A tryptophan, set in a helix next to an aspartate, marks an acid-rich site on the target, a GCN5-related N-acetyltransferase from Cellulophaga. The binder is an antibody Fv, numbered sequentially along each chain. All structures and outcomes here are computed predictions of the interface, not measurements.

Target sequence: MALEFLKHTGNPDDFFKILPVDWQEALQLVWEKGSATSEIFVLKEENKVIAGGILFKDITADMQFFKEEAQLLLASKSYYIGYLWVLEARRGEDLGSLWLKSLKQYYPDNYFWLTIEEEGLIRFYEKNNFKLSFEKECNSEKEWLLKSI

Starting design: VH: DVQLQESGPSLVKPSQTLSLTCSVTGDSVTSRLWSWIRKFPGNRLEYMGYVPSWRSPRYNPSLKSRISITRDTSKNQYYLDLNSVTTEDTATYYCANGLGKYWGQGTLVTVSA VL: DIVLTQSPATLSVTPGNSVSLSCRASQSVENFLHWYQQKSHESPRLLIKYARRRESGIPSRFRGRGRGTRFRLSINSVETEDFGMYFCQQGATWPVTFGGGTKLEIK

Predicted structure:
Amino acid sequence: MALEFLKHTGNPDDFFKILPVDWQEALQLVWEKGSATSEIFVLKEENKVIAGGILFKDITADMQFFKEEAQLLLASKSYYIGYLWVLEARRGEDLGSLWLKSLKQYYPDNYFWLTIEEEGLIRFYEKNNFKLSFEKECNSEKEWLLKSI
Amino acid sequence: DVQLQESGPSLVKPSQTLSLTCSVTGDSVTSRLWSWIRKFPGNRLEYMGYVPSWRSPRYNPSLKSRISITRDTSKNQYYLDLNSVTTEDTATYYCANGLGKYWGQGTLVTVSA
Amino acid sequence: DIVLTQSPATLSVTPGNSVSLSCRASQSVENFLHWYQQKSHESPRLLIKYARRRESGIPSRFRGRGRGTRFRLSINSVETEDFGMYFCQQGATWPVTFGGGTKLEIK
């Protein structure tokens, strides 16, 4: 029985339903505007989505803290990774790392970037060939932008 | 601006179905996750369930299939049905969006013989 | 279900003083922890989302901290309109759960 990495072309709910409730609401607003160019990638096991994420190719509201950086990065075909999630029961199996590696193999000529709101995630992404590039703070909110190497 | 308004009976007899309506203005009932939350006497809150625009509703297991959440896009409303109520279902019922930015004013429903 | 334990149950404070409210989760909720205020006869009002992010229109005297299982809500220089109930809520794992609340009252 093997894990399969694939671009999901069916009902996006197959991925969205595994996300935290909070993220499902955020996606409701973002997805309808950006879905024409956005791509869902999942890891499947026995036809079950166990991890996934979204590749955004156009500006979304999730990028607003780094709007200027986002415009430059997207114009240079460096695409945004959002909503990377692994089923809680499947944590600790390096599935997030596998997803990132598989995306790079799917698009070997592209670079990627992302933003995080938790400092502890910096180490995870640096382990996966991302480099911390920017840090911004506004009204006690901190965000970090990381770019793939 | 988004506004939510609960409506329905304030008194329901045991074993009956509690039915509430949430009227949504300022946004479409299909544009957000919409939820029902209740507050029991003693300030205990329970998240009952939600309905996203793109799939079937999801319900708190504590309600054991007694709950149904539906919507009507033509009226821009969504609904709560809670079957086989008991006095333990006496609470203030709120409609809200998924993250809880927008809430209705709440409606007290008493279940009493 | 994830149990959220809030303490203290009641906190008496003189306006102008600062307070800190605690919320502890029975298992990690990462940063999917939110804070609400509810005054008598009003609906809950979202204050802080994702542990630390203040909702639009919320005064800067409200500040959230924490990650994982331990969270705090601080109110610097409490004002008279701040009295009421405060609840934490997790949105990491279904079903969504709330803490039992902390009542902030005038001393």

## Trial 1: heavy-chain L99I, light-chain G91L

The starting design is the current lead. In the CDR3 loops, heavy-chain Leu99 rests on target Asp22, and light-chain Gly91 grazes Pro20, Val21 and Asp22. The L99I/G91L change is predicted to hurt binding severely. No reliable pose emerges. Leucine may not fit where glycine sat, but the effects of the two replacements cannot be separated.

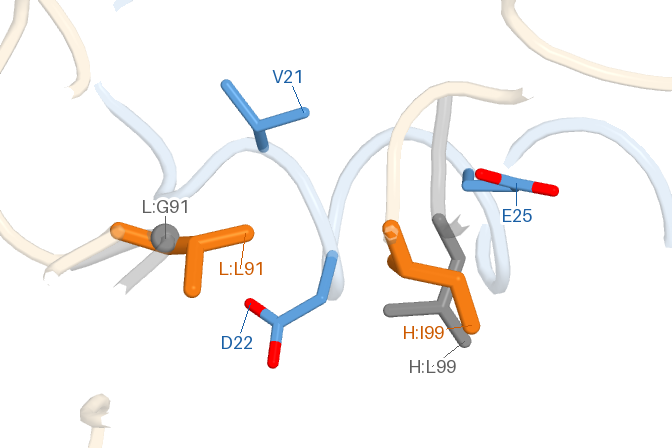
Heavy-chain L99I and light-chain G91L near target Val21, Asp22 and Glu25, with old side chains gray, new ones orange and target residues blue. These views use one predicted model apiece and draw its polar contacts as dashes; some don't hold up in repeat predictions, and the text doesn't count them.

## Trial 2: heavy-chain W54F

Trp54, in CDR-H2, lies against target Asp13, Phe16, Gln24 and Gln28. Checked in silico, W54F looks like a downgrade. The pose is too uncertain to assign contacts, though a smaller ring plausibly covers less of this patch.

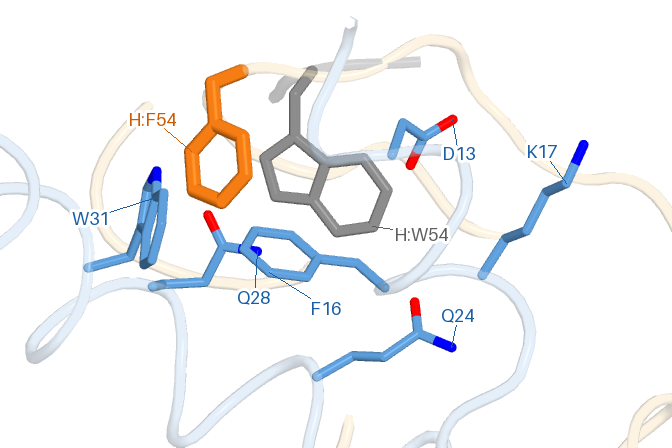
Heavy-chain W54F with target Asp13, Phe16, Lys17, Gln24, Gln28 and Trp31.

## Trial 3: heavy-chain L33Q

Leu33, in CDR-H1, contacts target Gln24 and Glu25. Once L33Q is made, the predicted interaction is essentially preserved. Glutamine touches Glu25 and hydrogen-bonds to Gln28, while heavy-chain Leu99 loses contact with Asp22. Gains and losses may cancel, and leucine stays.

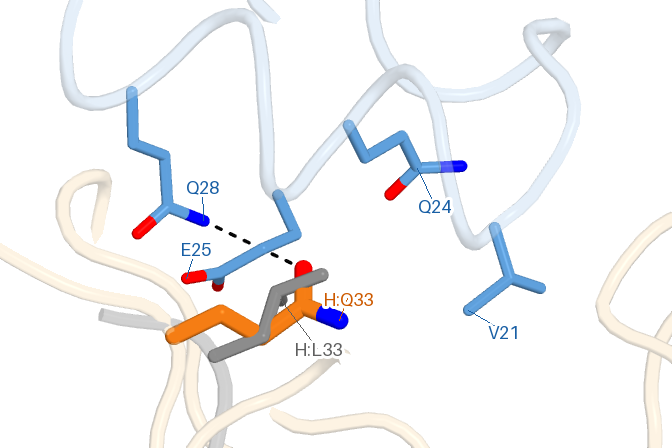
Heavy-chain L33Q with target Val21, Gln24, Glu25 and Gln28.

## Trial 4: light-chain A92K

Ala92, in CDR-L3, only brushes target Pro20. Judged against the current lead, the A92K variant has a firmer predicted hold and is carried forward. Lys92 forms a salt bridge with target Glu88, and its backbone hydrogen-bonds to that of Val21. The backbone of heavy-chain Thr30 also gains a bond to Gln28. Reaching an unused acid likely explains the benefit, even though light-chain Glu30 now sits near the like-charged Glu88.

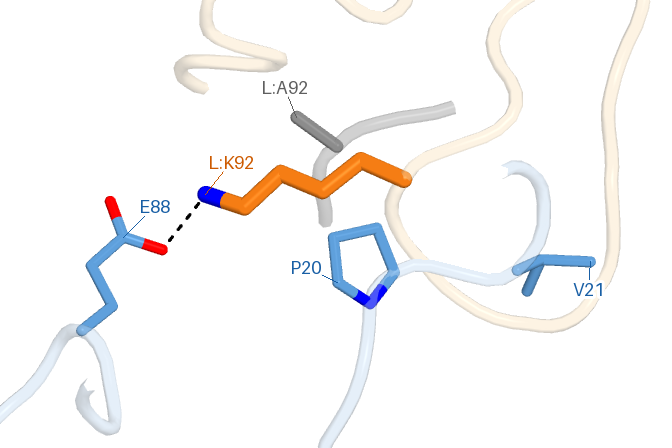
Light-chain A92K with target Pro20, Val21 and Glu88.

## Trial 5: heavy-chain R32Q

Arg32, in CDR-H1, pairs with target Glu25 in the starting design but only skims Glu25 and Gln28 in the current lead. With R32Q introduced, predicted affinity rises sharply, and the replacement is kept.

Gln32 itself just grazes target Leu29. Elsewhere in the heavy chain, Pro52 settles against Gln28 and Arg58 hydrogen-bonds to Gln24, while Thr30, Tyr50 and Trp54 lose hydrogen bonds. The neighboring loops may seat better without the long arginine, but these contacts do not explain so large a gain.

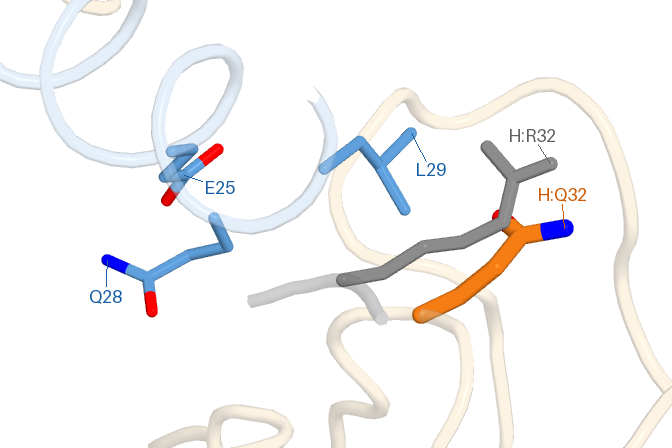
Heavy-chain R32Q with target Glu25, Gln28 and Leu29.

## Trial 6: heavy-chain L33S/P52I

Leu33 now lies against target Glu25 and Gln28, and Pro52, in CDR-H2, against Gln28. The L33S/P52I change is predicted to help binding and becomes the current lead.

Ser33 keeps the Glu25 contact and Ile52 the Gln28 contact. Heavy-chain Tyr47 gains a hydrogen bond to Glu25, Thr30 recovers its bond to Gln28, and Trp54 meets Asp13. Light-chain Asn31 and Arg54 lose bonds to Glu118 and Glu141. The pair may let the heavy chain fit the helix more closely, but neither replacement can be credited alone.

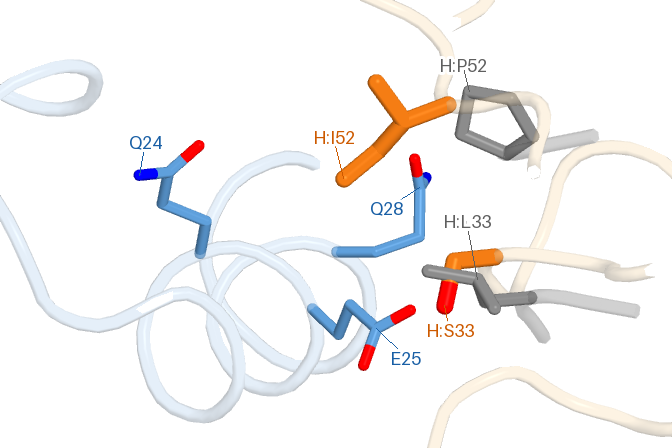
Heavy-chain L33S/P52I with target Gln24, Glu25 and Gln28.

## Trial 7: heavy-chain S31N, light-chain R54P

Heavy-chain Ser31, in CDR-H1, lightly touches target Gln28 and Leu29, and light-chain Arg54, in CDR-L2, hydrogen-bonds to Ser140. In silico, S31N/R54P looks like a wash and is not kept. Asn31 remains marginal, and Pro54 rests on target Asn139. Both positions seem peripheral.

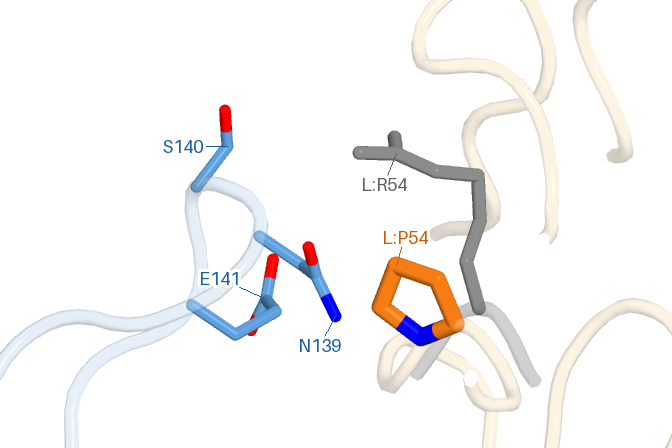
Light-chain R54P with target Asn139, Ser140 and Glu141.

## Trial 8: heavy-chain W54L

Trp54 now hydrogen-bonds to target Asp13 and spans Asp13, Phe16, Gln24, Leu27 and Gln28. Once W54L is made, the modelled interaction is undermined. Leucine contacts Phe16, Leu27, Gln28 and Trp31, with a backbone bond to Gln28, but leaves Asp13 and Gln24. Heavy-chain Ser53 also loses a bond to Gln28. Like phenylalanine, leucine lacks the breadth and ring NH of tryptophan, which likely suit this partly polar patch.

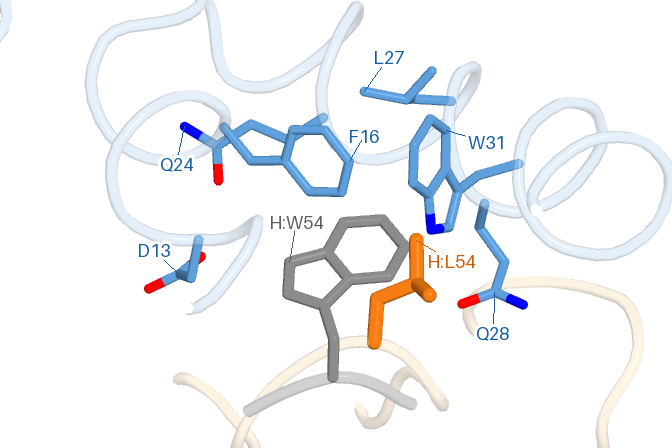
Heavy-chain W54L with target Asp13, Phe16, Gln24, Leu27, Gln28 and Trp31.

## Trial 9: heavy-chain I52Y, light-chain F32Y

Heavy-chain Ile52 sits on target Gln28, while light-chain Phe32, in CDR-L1, nestles against Pro20, Asp22, Trp23 and Trp85. Against the current lead, the predicted hold of I52Y/F32Y is much looser.

Tyr32 gains a hydrogen bond to Trp23 but loses the Asp22 contact. Tyr52 still touches Gln28, yet heavy-chain Thr30 and Ser53 lose their bonds to it. Crowding around Gln28 is a plausible cause, though either tyrosine could be responsible.

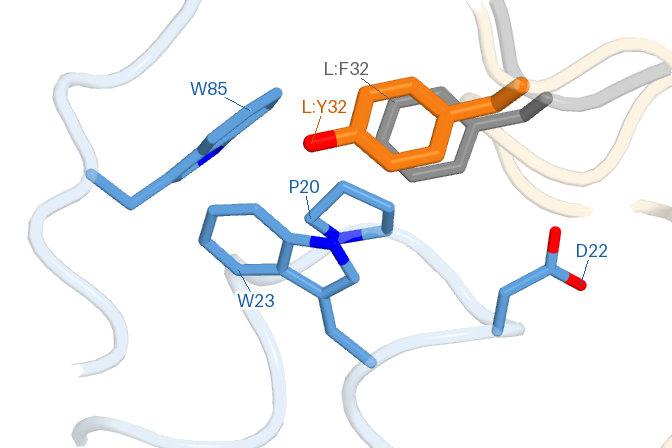
Light-chain F32Y with target Pro20, Asp22, Trp23 and Trp85.

## Trial 10: heavy-chain Y50K

Tyr50, in CDR-H2, makes only glancing contact with target Val21, Gln24 and Glu25. With Y50K introduced, computed affinity falls. Lysine forms a salt bridge with Glu25, and heavy-chain Ser33 trades its packing there for a hydrogen bond. However, heavy-chain Tyr47 loses its bond to Glu25 and Ile52 leaves Gln28. The new charge pair apparently does not repay this disruption.

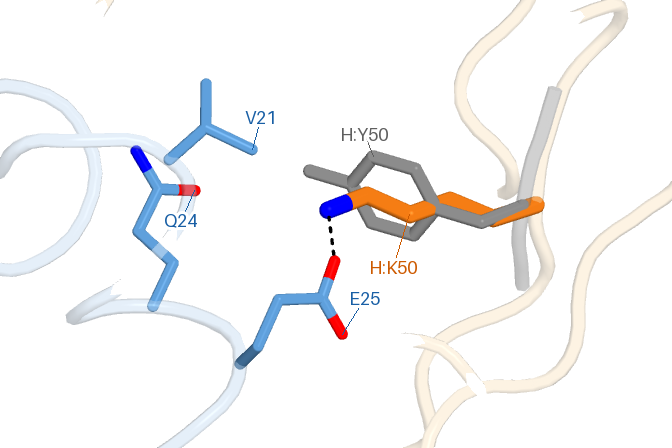
Heavy-chain Y50K with target Val21, Gln24 and Glu25.

## Trial 11: light-chain F32T

Phe32 covers target Pro20, Asp22, Trp23 and Trp85. The F32T change is predicted to hurt binding badly. Threonine scarcely reaches Pro20, Asp22 and Trp23, and light-chain Arg53 loses its bond to the Glu117 backbone. New contacts of light-chain Glu30 with Trp85 and heavy-chain Tyr50 with Val21 do not compensate. A small polar side chain probably leaves this largely nonpolar surface uncovered.

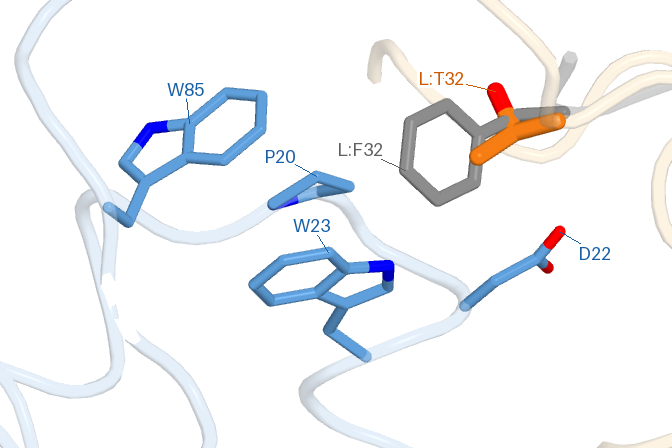
Light-chain F32T with target Pro20, Asp22, Trp23 and Trp85.

## Trial 12: light-chain E30L

Glu30, in CDR-L1, pairs with target Arg91 but also lies near Glu88. Checked in silico, E30L looks like an even trade and is not adopted. Leucine rests on Trp85, and light-chain Arg53 loses its bonds to the Glu117 and Lys142 backbone. Nonpolar contact and relief of charge repulsion may offset the lost polar interactions.

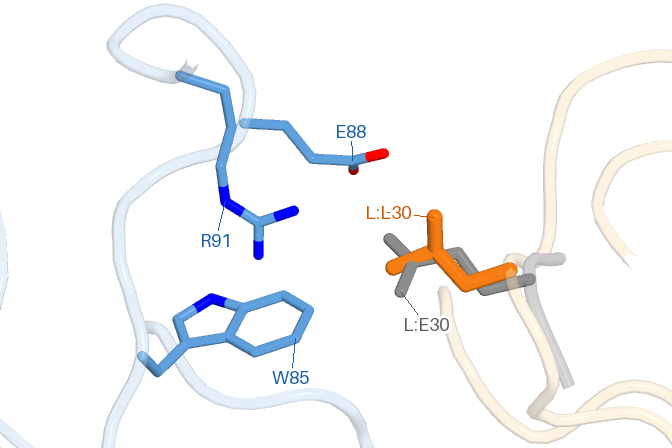
Light-chain E30L with target Trp85, Glu88 and Arg91.

## Trial 13: heavy-chain R55I

Arg55, in CDR-H2, lies against target Asp13, forms a salt bridge with it and hydrogen-bonds to Gln24. Once R55I is made, the predicted interaction stays about level, so arginine remains. Isoleucine still touches Asp13, and light-chain Asn31 regains its bond to Glu118. The salt bridge appears dispensable, perhaps because it is exposed to water.

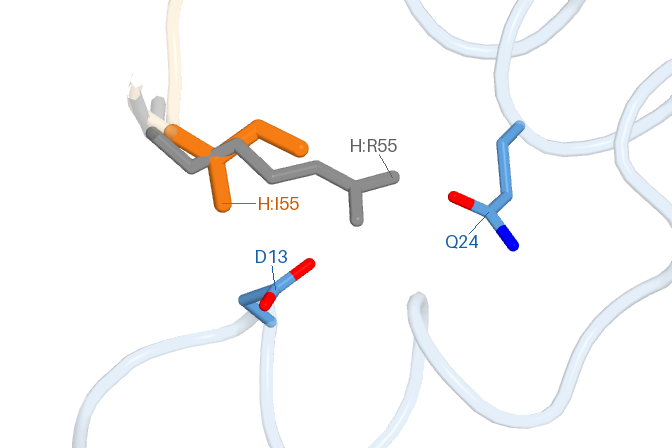
Heavy-chain R55I with target Asp13 and Gln24.

## Trial 14: heavy-chain S31G

Ser31 sits at the fringe of target Gln28 and Leu29. The predicted hold of the S31G variant is neither firmer nor looser, and the current lead stands. Glycine is just as marginal, suggesting that this side chain contributes little.

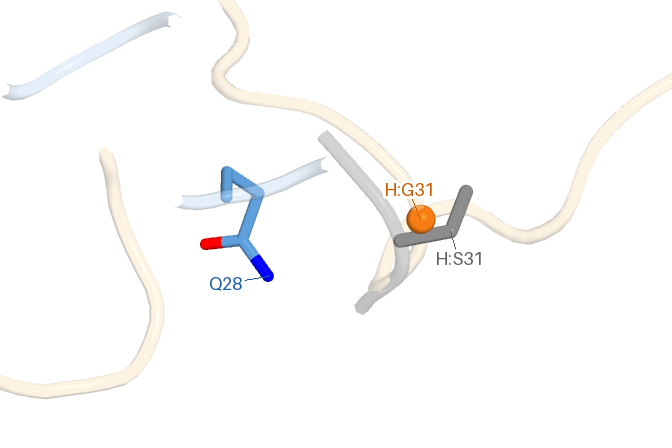
Heavy-chain S31G with target Gln28.

## Trial 15: heavy-chain T30S

Thr30, in CDR-H1, hydrogen-bonds to target Gln28 through its backbone. With T30S introduced, predicted affinity holds steady, and threonine is retained. Serine keeps the bond, and heavy-chain Tyr50 gains contact with Val21. A backbone interaction presumably has little need of the missing methyl group.

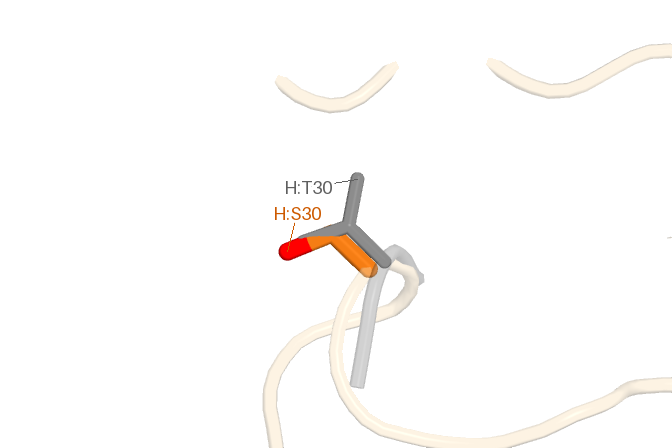
Heavy-chain T30S, with no target residue close enough to be drawn.

## Trial 16: heavy-chain I52N, light-chain R53D

Heavy-chain Ile52 contacts target Gln28. Light-chain Arg53, in CDR-L2, lies against Glu117 and Glu141, forms a salt bridge with Glu117 and hydrogen-bonds to the backbone of Glu117 and Lys142. The I52N/R53D change is predicted to hurt binding greatly.

The pose shifts: Asp53 has no stable partner, Asn52 hardly reaches Gln28, and heavy-chain Trp54 loses its packing with Asp13 and Gln24. Repulsion between aspartate and the target's glutamates is a likely factor, although neither replacement is tested alone.

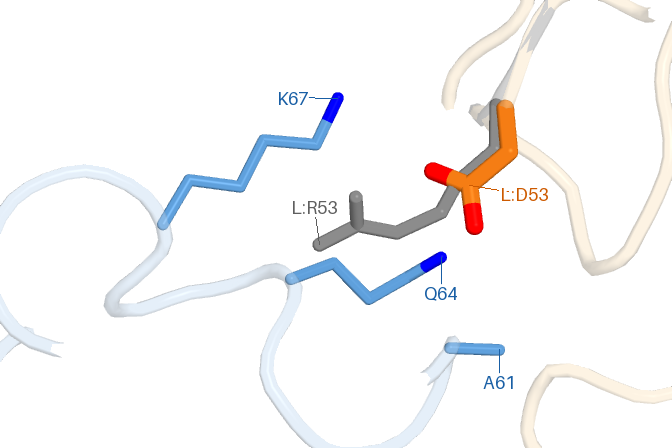
Light-chain R53D, with the old binder laid onto the new pose, and target Ala61, Gln64 and Lys67.

## What the target wants

The best design comes from trial 6 and carries heavy-chain R32Q/L33S/P52I and light-chain A92K. It has a confidently modelled interface and is predicted to bind far better than the starting design.

Final design: VH: DVQLQESGPSLVKPSQTLSLTCSVTGDSVTSQSWSWIRKFPGNRLEYMGYVISWRSPRYNPSLKSRISITRDTSKNQYYLDLNSVTTEDTATYYCANGLGKYWGQGTLVTVSA VL: DIVLTQSPATLSVTPGNSVSLSCRASQSVENFLHWYQQKSHESPRLLIKYARRRESGIPSRFRGRGRGTRFRLSINSVETEDFGMYFCQQGKTWPVTFGGGTKLEIK

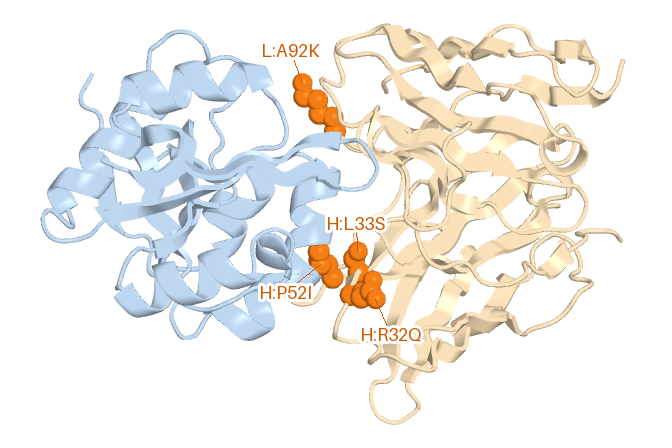
The whole final complex, with the target pale blue, the binder pale orange and side chains that differ from the start as orange spheres.

The predictions favor two aromatic anchors: light-chain Phe32 against target Pro20, Trp23 and Trp85, and heavy-chain Trp54 across the patch from Asp13 to Gln28. They also favor a positive light-chain side chain at position 92, facing Glu88, and probably at 53, facing Glu117. Along the helix bearing Glu25 and Gln28, the preferred heavy chain has neutral Gln32 and the pairing of small Ser33 with aliphatic Ile52.

Heavy-chain positions 30, 31 and 55 and light-chain positions 30 and 54 tolerate the replacements tried. The predictions argue against shrinking either anchor and, less certainly, against bulk at light-chain 91 or heavy-chain 52 and an acid at light-chain 53. Even on this acidic site, positive charge is favored only selectively: Gln32 outperforms arginine in the heavy chain, and Lys50 there fares worse than tyrosine despite making a salt bridge.